A Minibinder Against the 2',5' RNA Ligase of Pelagibacterium

The most distinctive residue of this site is an exposed arginine on a strand of the target, a 2',5' RNA ligase from Pelagibacterium (the chain shown may be one domain of it). Other arginines lie close by, and next to this basic patch is a nonpolar surface rich in proline and leucine. A helical minibinder of 68 residues is modelled across both. Structures and outcomes alike are computed here, not measured, so every statement about binding is a prediction.

Target sequence: MDAPLLFQQLPLAARPPFYFALRPDVVTAARIRTLARHLQRRDRIGGQLYSADRLHVSLCPIGLDGLRRGDLAAAIHAAAEITLERFPLRFDSTASVRGRGGHCLILRASAQCRGVLRLADVLRHNLAGAGLAVPGGAGDPHLTMIRQTTETPESRLAAPIEWLADEFVLARLGGSANGDLGRWPLKK
Starting binder sequence: MDEIKRLLAEFADDFPGYPDYAARAVKKMLRREGATREEAREVIDLYRDYYGPEHEENYRALRREFLD

Computed backbone of the complex, before any changes:
Amino acid sequence: MDAPLLFQQLPLAARPPFYFALRPDVVTAARIRTLARHLQRRDRIGGQLYSADRLHVSLCPIGLDGLRRGDLAAAIHAAAEITLERFPLRFDSTASVRGRGGHCLILRASAQCRGVLRLADVLRHNLAGAGLAVPGGAGDPHLTMIRQTTETPESRLAAPIEWLADEFVLARLGGSANGDLGRWPLKK
Amino acid sequence: MDEIKRLLAEFADDFPGYPDYAARAVKKMLRREGATREEAREVIDLYRDYYGPEHEENYRALRREFLD
């Protein structure tokens, strides 16, 4: 048996990009899916709901244009150095953003999601320090509920969606929680 | 080319706030694959469709490199 595929340059198509993310707990994921179905009925919109195990808030992508040998191990090491405290997430409105085949209906974070921005910033710095190509800045925190749907007006939630971010993961683009490559606790 | 289009579509859905990163990645992927003019046009037009006119500078830069 020859060397593992990780030691060879894989074709671009065979090496999905990765990203760091926050995932809701099981109870919150169920609440988000219930909300998404309610909004589909209320607004008479279609689209593809994210399954509970694919729901996430993106933190930092890596490797969209491919990874070099050792980049994955370096990313795992950089993540292990994070010592930030756990923080609350709060989503108080919905919005539509462009996506493939239409629009995505998202939960938009309240202005008070400073913890997400801080974690994303520390991750970017640690990853850049480890030699990975990372984006220059973070996008606004959000969670996609429905893909490939019609544009809808922004609206405020009657009850915000909230949970405690107590860990973050390394996910595969297009993957589910079952395929996560790593999981790191945030400090109490 | 179909894989580049698939990756861009998945990325745009998960990372709509990263137009510059996506544009750089499109450039590198098109160069690496040796995209023809028509193949490049298809991918660049998808980029504009996904990220919109707010990021016209990136779209124009991609067109200049691959279509001009």

The arginine is the target's R100. In the starting model, the binder's E10 and D13, both on its first helix, form salt bridges with R100 and R147, while the binder's E54 pairs with the target's R98. The binder's F11, F15 and Y21 cover the target's P61 and its surroundings. Each trial mutates the incumbent, meaning the best design so far, and mutations are carried forward only when the trial is a predicted gain.

Trial 1 combines F15T, in the loop after the binder's first helix, M29Y, in the second helix, and P53E, in the loop after the third. Together they are a large predicted loss, and the incumbent stays. F15 had covered the target's Y19, S58, C60 and P61, M29 had met D65, and P53 had only skirted R98. The model finds no reliable placement for the variant, so its new contacts cannot be read. Threonine, small and partly polar, probably covers this surface less well than phenylalanine, though the three mutations are not separated.

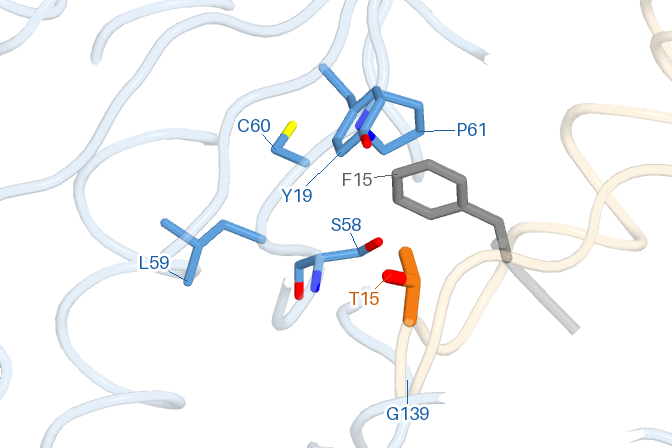
F15T, with the old side chain in gray, the new one in orange and target residues, including Y19, S58, C60 and P61, in blue; the variant is laid onto the earlier pose. These views use one predicted model apiece and draw its polar contacts as dashes; the text follows the consensus of the predictions, so the two can differ.

Trial 2 makes F11M in the first helix, M29A in the second and Y50F in the third. The set is predicted to be tolerated, with no real change, and the incumbent is kept. F11 had rested on the target's P61 and L64, whereas M11 lies against L173. A29 loses its contact with D65, and F50 still meets R100. The whole binder shifts, and E10 gives up its salt bridge with R100. Methionine is still large and nonpolar, which may be why the combination costs so little.

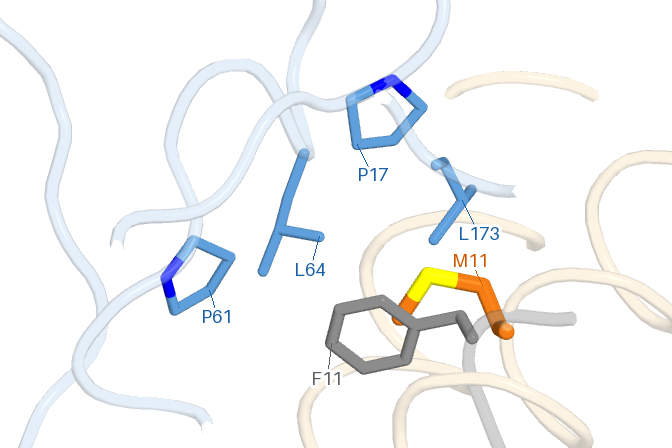
F11M beside the target's P17, P61, L64 and L173.

Trial 3 brings E10D in the first helix and G17Q in the loop that follows. This is a predicted gain, and both mutations are carried forward. D10 keeps the salt bridge with the target's R100 and the contact with L173, but gives up R147. Q17 touches G139, where glycine had no steady contact. The shorter acid keeps the negative charge that suits an arginine, a plausible reason the swap is accepted, but the trial does not show which mutation brings the gain.

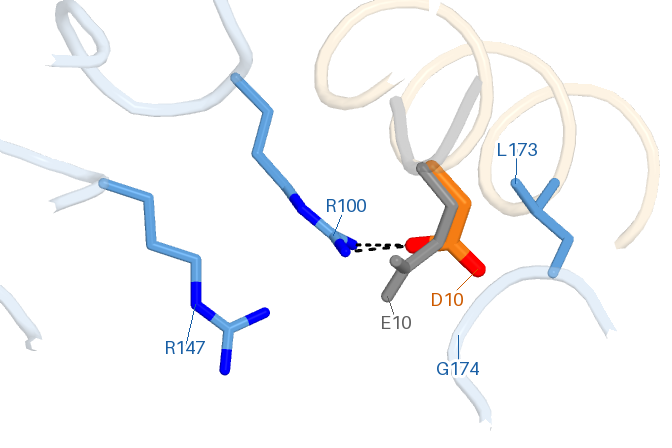
E10D beside the target's R100, R147, L173 and G174.

Trial 4 pairs F11R with Y18A, the latter in the loop after the first helix. The result is a large predicted loss, and neither mutation is kept. F11 had covered the target's P61 and L64, and Y18 had covered P61, P135, A138 and G139. The variant has no dependable pose. Arginine brings charge to a nonpolar contact and alanine removes most of a side chain; either change could plausibly do the harm.

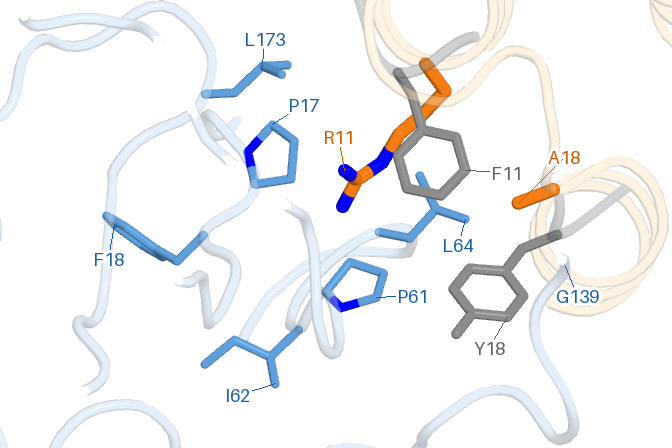
F11R and Y18A, with target residues including P61, L64, G139 and L173.

Trial 5 introduces R32F in the second helix and G52L in the loop after the third. The pair is predicted to be strongly damaging, and the incumbent stands. The side chain of R32 had hydrogen-bonded to the backbone of the target's D65, while G52 had sat at the margin of R98. No trustworthy pose emerges for the variant. Phenylalanine cannot form the hydrogen bond that arginine made, a likely part of the cost, although G52L may contribute.

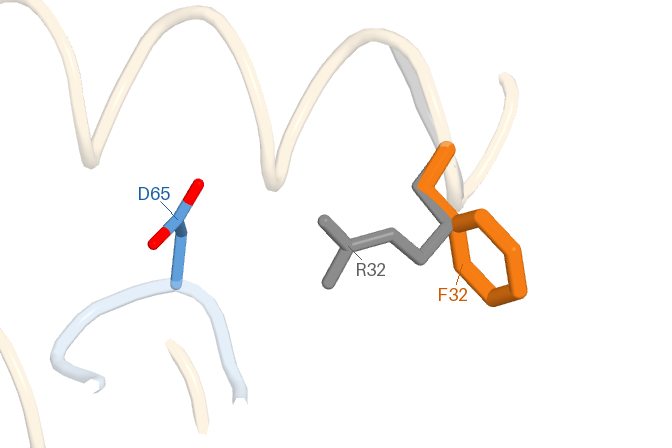
R32F beside the target's D65, with the variant laid onto the earlier pose.

Trial 6 joins F15M in the loop to A25S in the second helix. It is a predicted gain, and both mutations enter the incumbent. M15 covers the target's Y19, S58 and P61 as phenylalanine did, and adds C60. S25 stays on L64 and also reaches D65. Nearby, D14 gains a salt bridge with R54, while the side chain of D13 loses its hydrogen bond to the backbone of R100. Methionine's long, flexible, nonpolar chain probably suits this surface, but the gain belongs to the pair.

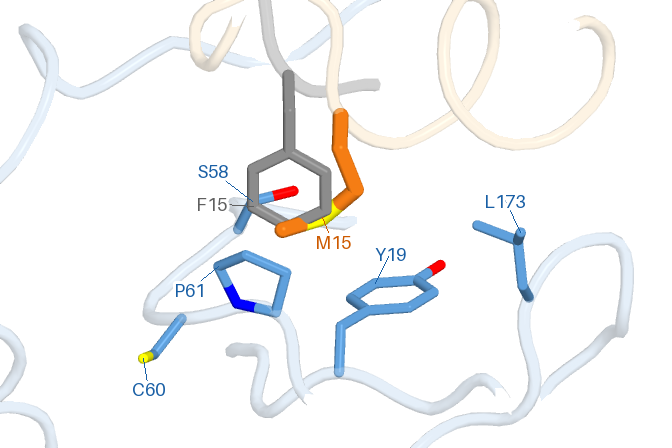
F15M beside the target's Y19, S58, C60, P61 and L173.

Trial 7 applies F11I and D14S in the first helix and Y50F in the third. A large predicted loss follows, and the incumbent remains. The side chain of D14 had formed a salt bridge with the target's R54 and hydrogen bonds to Y50 and to the backbone of G174; its own backbone had bonded to H56 and S58. The variant's pose is too uncertain to show what survives. Serine has no charge to offer R54, a probable weakness, but F11I may also matter.

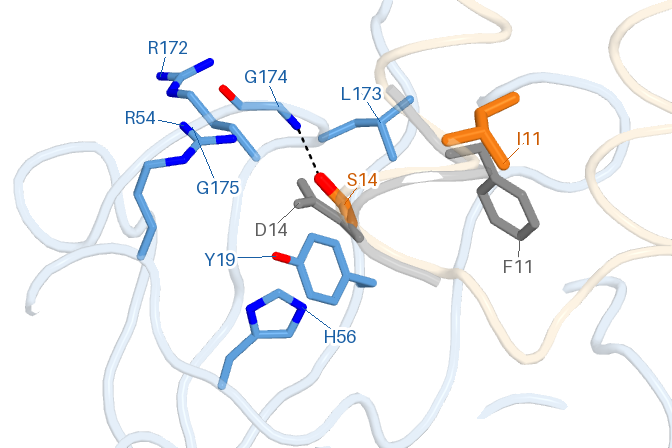
D14S and F11I, with target residues including Y19, R54, H56, L173 and G174.

Trial 8 tests R24K in the second helix and E54P in the loop after the third. Both are predicted to be tolerated together, with the outcome essentially level, so the incumbent is unchanged. R24 had grazed the target's V134, P135 and G136; K24 keeps no steady contact. P54 loses the salt bridge with R98, though the backbone of D49 now hydrogen-bonds to R98. That salt bridge seems to add little to the predicted binding.

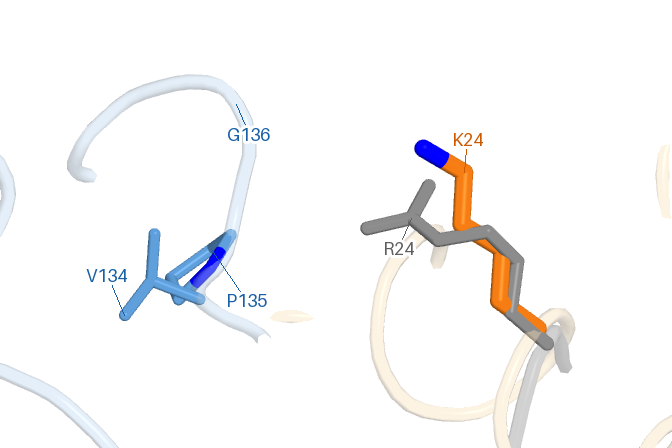
R24K beside the target's V134, P135 and G136.

Trial 9 places S25R in the second helix and G52R in the loop after the third. The pair is a large predicted loss and is dropped. S25 had rested on the target's L64 and D65, and G52 had lain at the fringe of R98. The model cannot settle the variant. Both new side chains are far bulkier than the old ones, and may simply not fit.

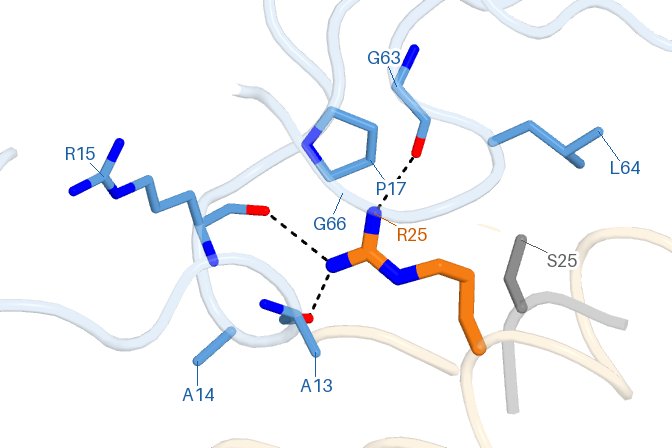
S25R, with target residues including R15, P17, G63 and L64.

Trial 10 changes D13A in the first helix and Y21W in the second. This is predicted to be severely damaging, and the incumbent stays. A13 loses the salt bridges with the target's R100 and R147, keeping only its backbone hydrogen bond to Y50. W21 spreads over P61, I62, G63, L64, A133, V134 and P135, but no longer hydrogen-bonds to the backbone of G63 and L64. Removing a negative charge shared by two arginines is a likely cost, though Y21W is not tested alone.

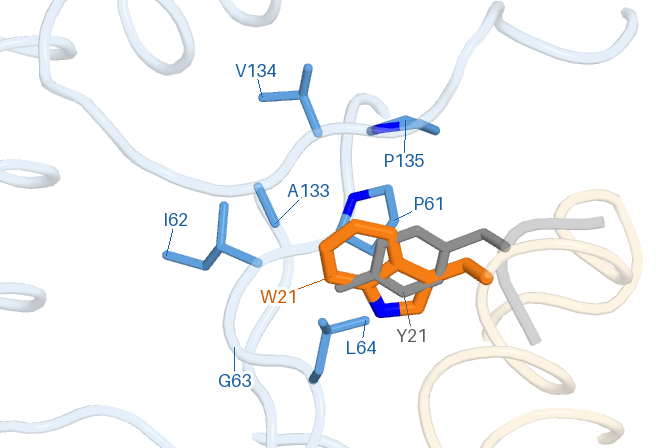
Y21W beside the target's P61, G63, L64, V134 and P135.

Trial 11 sets R32L in the second helix alongside Y51W at the end of the third. Again there is a large predicted loss, and neither mutation is retained. R32 had hydrogen-bonded to the backbone of the target's D65; L32 instead meets L10. Residue 51 only brushes R98 before and after. The binder shifts, with L7 leaving P17 and F11 leaving P61. Leucine cannot replace the lost hydrogen bond, which probably hurts.

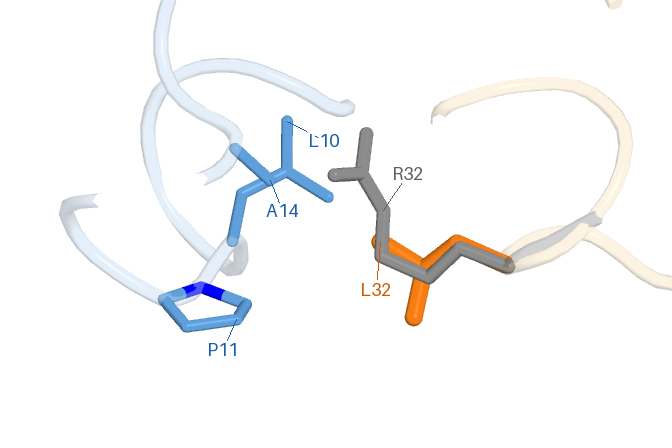
R32L beside the target's L10, P11 and A14, with the old binder laid onto the new pose.

Trial 12 combines L7R in the first helix with Q17D and Y18F in the loop after it. The three are a predicted gain, and all are carried forward. L7 had touched only the target's P17; the side chain of R7 hydrogen-bonds to the backbone of L12, R15 and L64 while lying against L12, P17 and L64. D17 keeps its contact with H142 and adds a hydrogen bond to it. F18 gives up a hydrogen bond to the backbone of L59, but holds P61 and P135 and adds A138. Arginine is long and can hydrogen-bond, which may explain part of the gain.

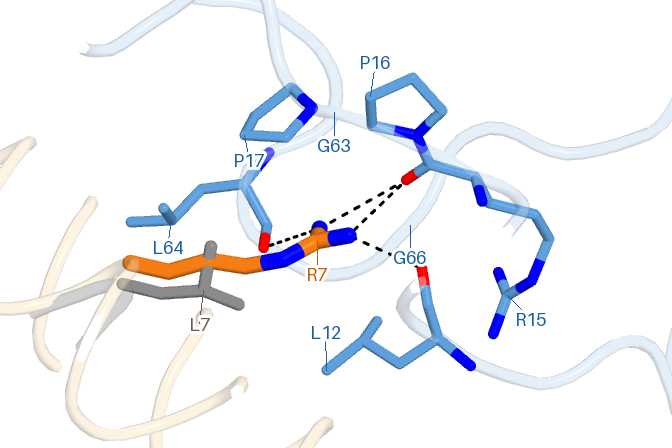
L7R beside the target's L12, R15, P17 and L64.

Trial 13 makes F18L in the loop after the first helix and E54D in the loop after the third. The pair is predicted to be tolerated, without meaningful change, and the incumbent is kept. L18 holds the target's P61 and P135 but leaves A138. D54 loses the salt bridge with R98, and D17 loses its hydrogen bond to H142, while K28 gains a salt bridge with D65. Leucine is still nonpolar, which probably limits the cost.

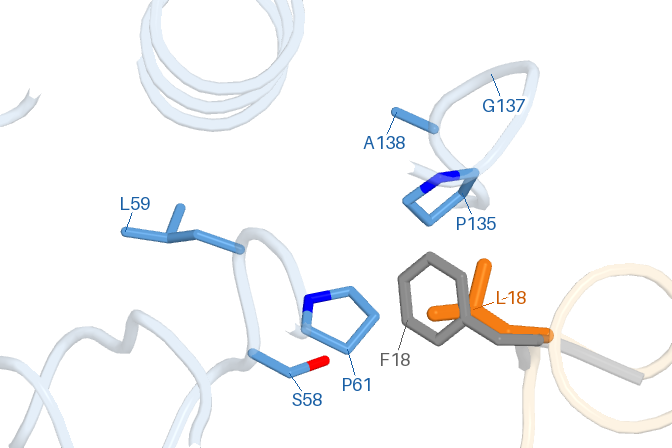
F18L beside the target's L59, P61, P135 and A138.

Trial 14 brings together R7I in the first helix, F18H in the loop and Y51D at the end of the third helix. The outcome is a large predicted loss, and the incumbent holds. R7 had bonded to the backbone of the target's L12, R15 and L64, F18 had covered P61, P135 and A138, and Y51 had only neared R98. The variant lacks a credible pose. Isoleucine cannot make the hydrogen bonds of R7, a reasonable suspect among three mutations.

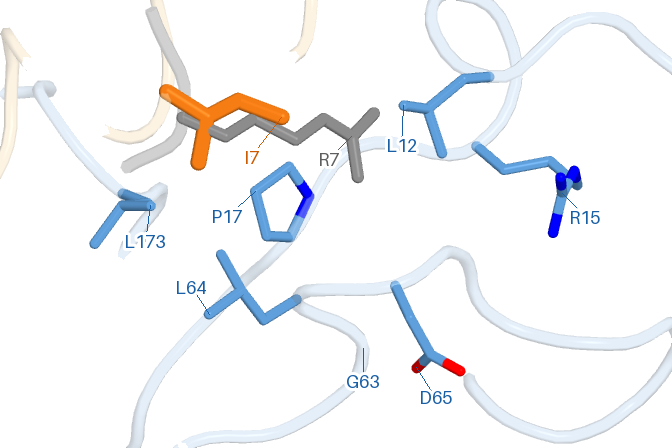
R7I beside target residues including L12, R15, P17 and L64, with the variant laid onto the earlier pose.

Trial 15 substitutes D14N in the first helix and E33D in the second. It is a predicted loss, clear but not among the largest, and the incumbent stays. D14 had engaged the target's Y19, Y50, R54, H56, S58, L173 and G174; N14 keeps only L173. E33 had merely grazed L12, and D33 has no steady contact. Asparagine is about the same size as aspartate but uncharged, so it cannot form the salt bridge with R54.

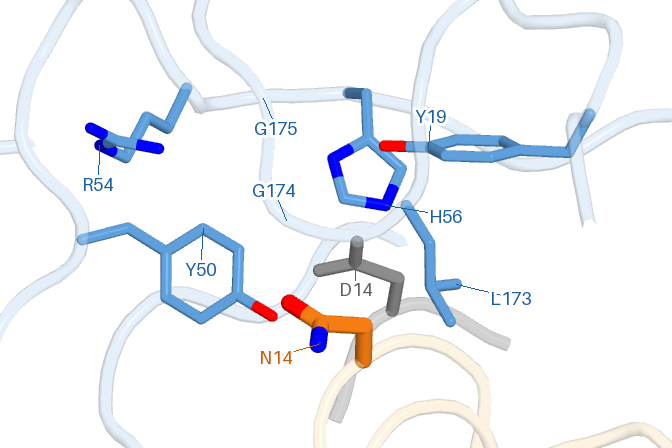
D14N beside the target's Y19, Y50, R54, H56, L173 and G174.

Trial 16 has E3K near the start of the first helix and Y51V at the end of the third. Together they are a large predicted loss, and neither is adopted. E3 had lain against the target's L12 and A13, which K3 does not hold; V51 stays at the edge of R98, as tyrosine did. R7 also loses its contacts with L12, yet D13 gains a hydrogen bond to the backbone of R100. These modest changes do not explain so large a loss.

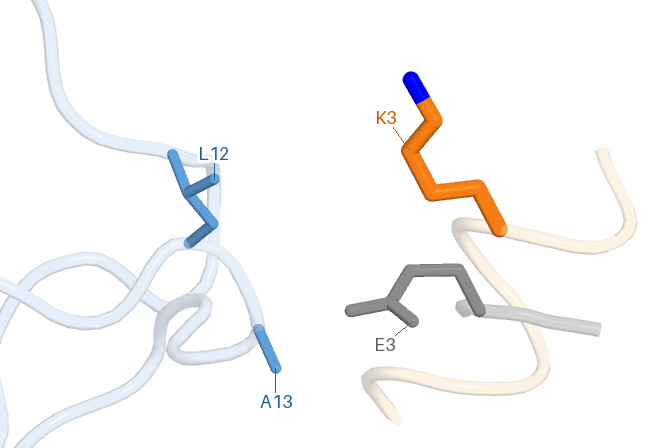
E3K beside the target's L12 and A13.

Trial 17 unites F11L in the first helix with S25Y and R32L in the second. The combination is predicted to be highly damaging, and the incumbent remains. F11 had covered the target's P61, L64 and L173; L11 keeps only L173. Y25 leaves L64 for P17. R32 had hydrogen-bonded to the backbone of L10, and L32 has no steady contact. Leucine is smaller than phenylalanine and probably covers less here, but the mutations are not separated.

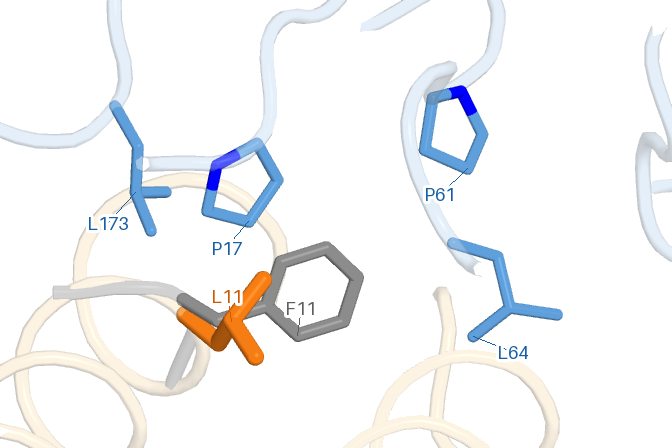
F11L beside the target's P17, P61, L64 and L173.

Trial 18 exchanges F18W in the loop and Y21I in the second helix. The pair is a large predicted loss, and the incumbent is unchanged. W18 gains the target's S58, L59 and C60 while leaving P135. I21 keeps P61, L64 and P135 but loses V134 and the hydrogen bonds to the backbone of G63 and L64. Isoleucine has no hydroxyl with which to make those bonds, a likely cost that the added contacts of W18 do not offset.

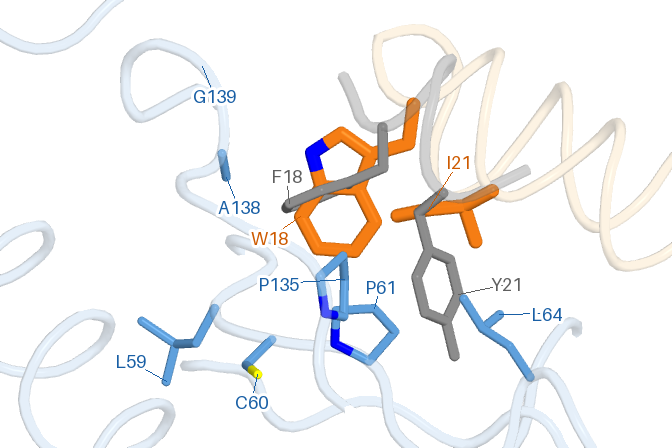
Y21I and F18W, with target residues including C60, P61, L64, P135 and A138.

The overall best is therefore the design from Trial 12, which carries L7R, E10D, F15M, G17D, Y18F and A25S. It is a large predicted gain over the starting design, with a confidently modelled interface.

Final binder sequence: MDEIKRRLADFADDMPDFPDYAARSVKKMLRREGATREEAREVIDLYRDYYGPEHEENYRALRREFLD

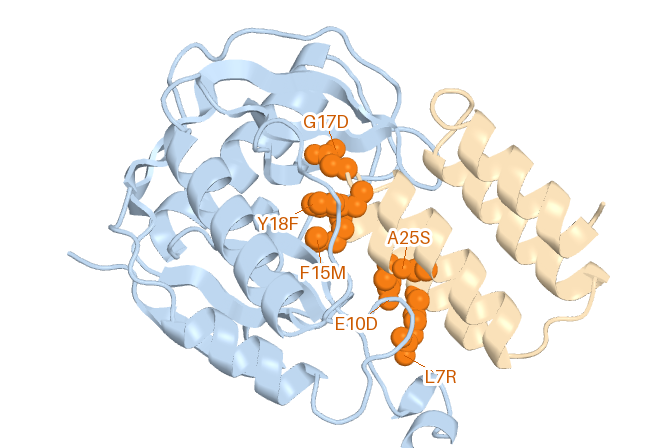
The whole final complex, with the target in pale blue, the binder in pale orange and the side chains that differ from the start as orange spheres.

What this target wants from a binder, as far as the predictions show, is acid for its arginines and nonpolar cover for its prolines and leucines. They favor aspartate at binder positions 10, 13 and 14, facing R100, R147 and R54; at 14, both serine and asparagine came with losses. Position 11 favors a large nonpolar side chain: phenylalanine is kept and methionine tolerated, while arginine, isoleucine and leucine all appeared in damaging sets. Position 15 favors methionine, and position 18 phenylalanine or leucine, not alanine, histidine or tryptophan. Tyrosine at 21 and arginine at 7 and 32 combine nonpolar contact or reach with hydrogen bonds to the target's backbone, and every replacement tried for them in these designs came with a large loss. Position 25 favors a small residue such as serine. The salt bridge from position 54 to R98 looks dispensable. Changes at 51 and 52 are best avoided, although their contacts do not show why. Since every trial combined mutations, these preferences remain inferences about single positions.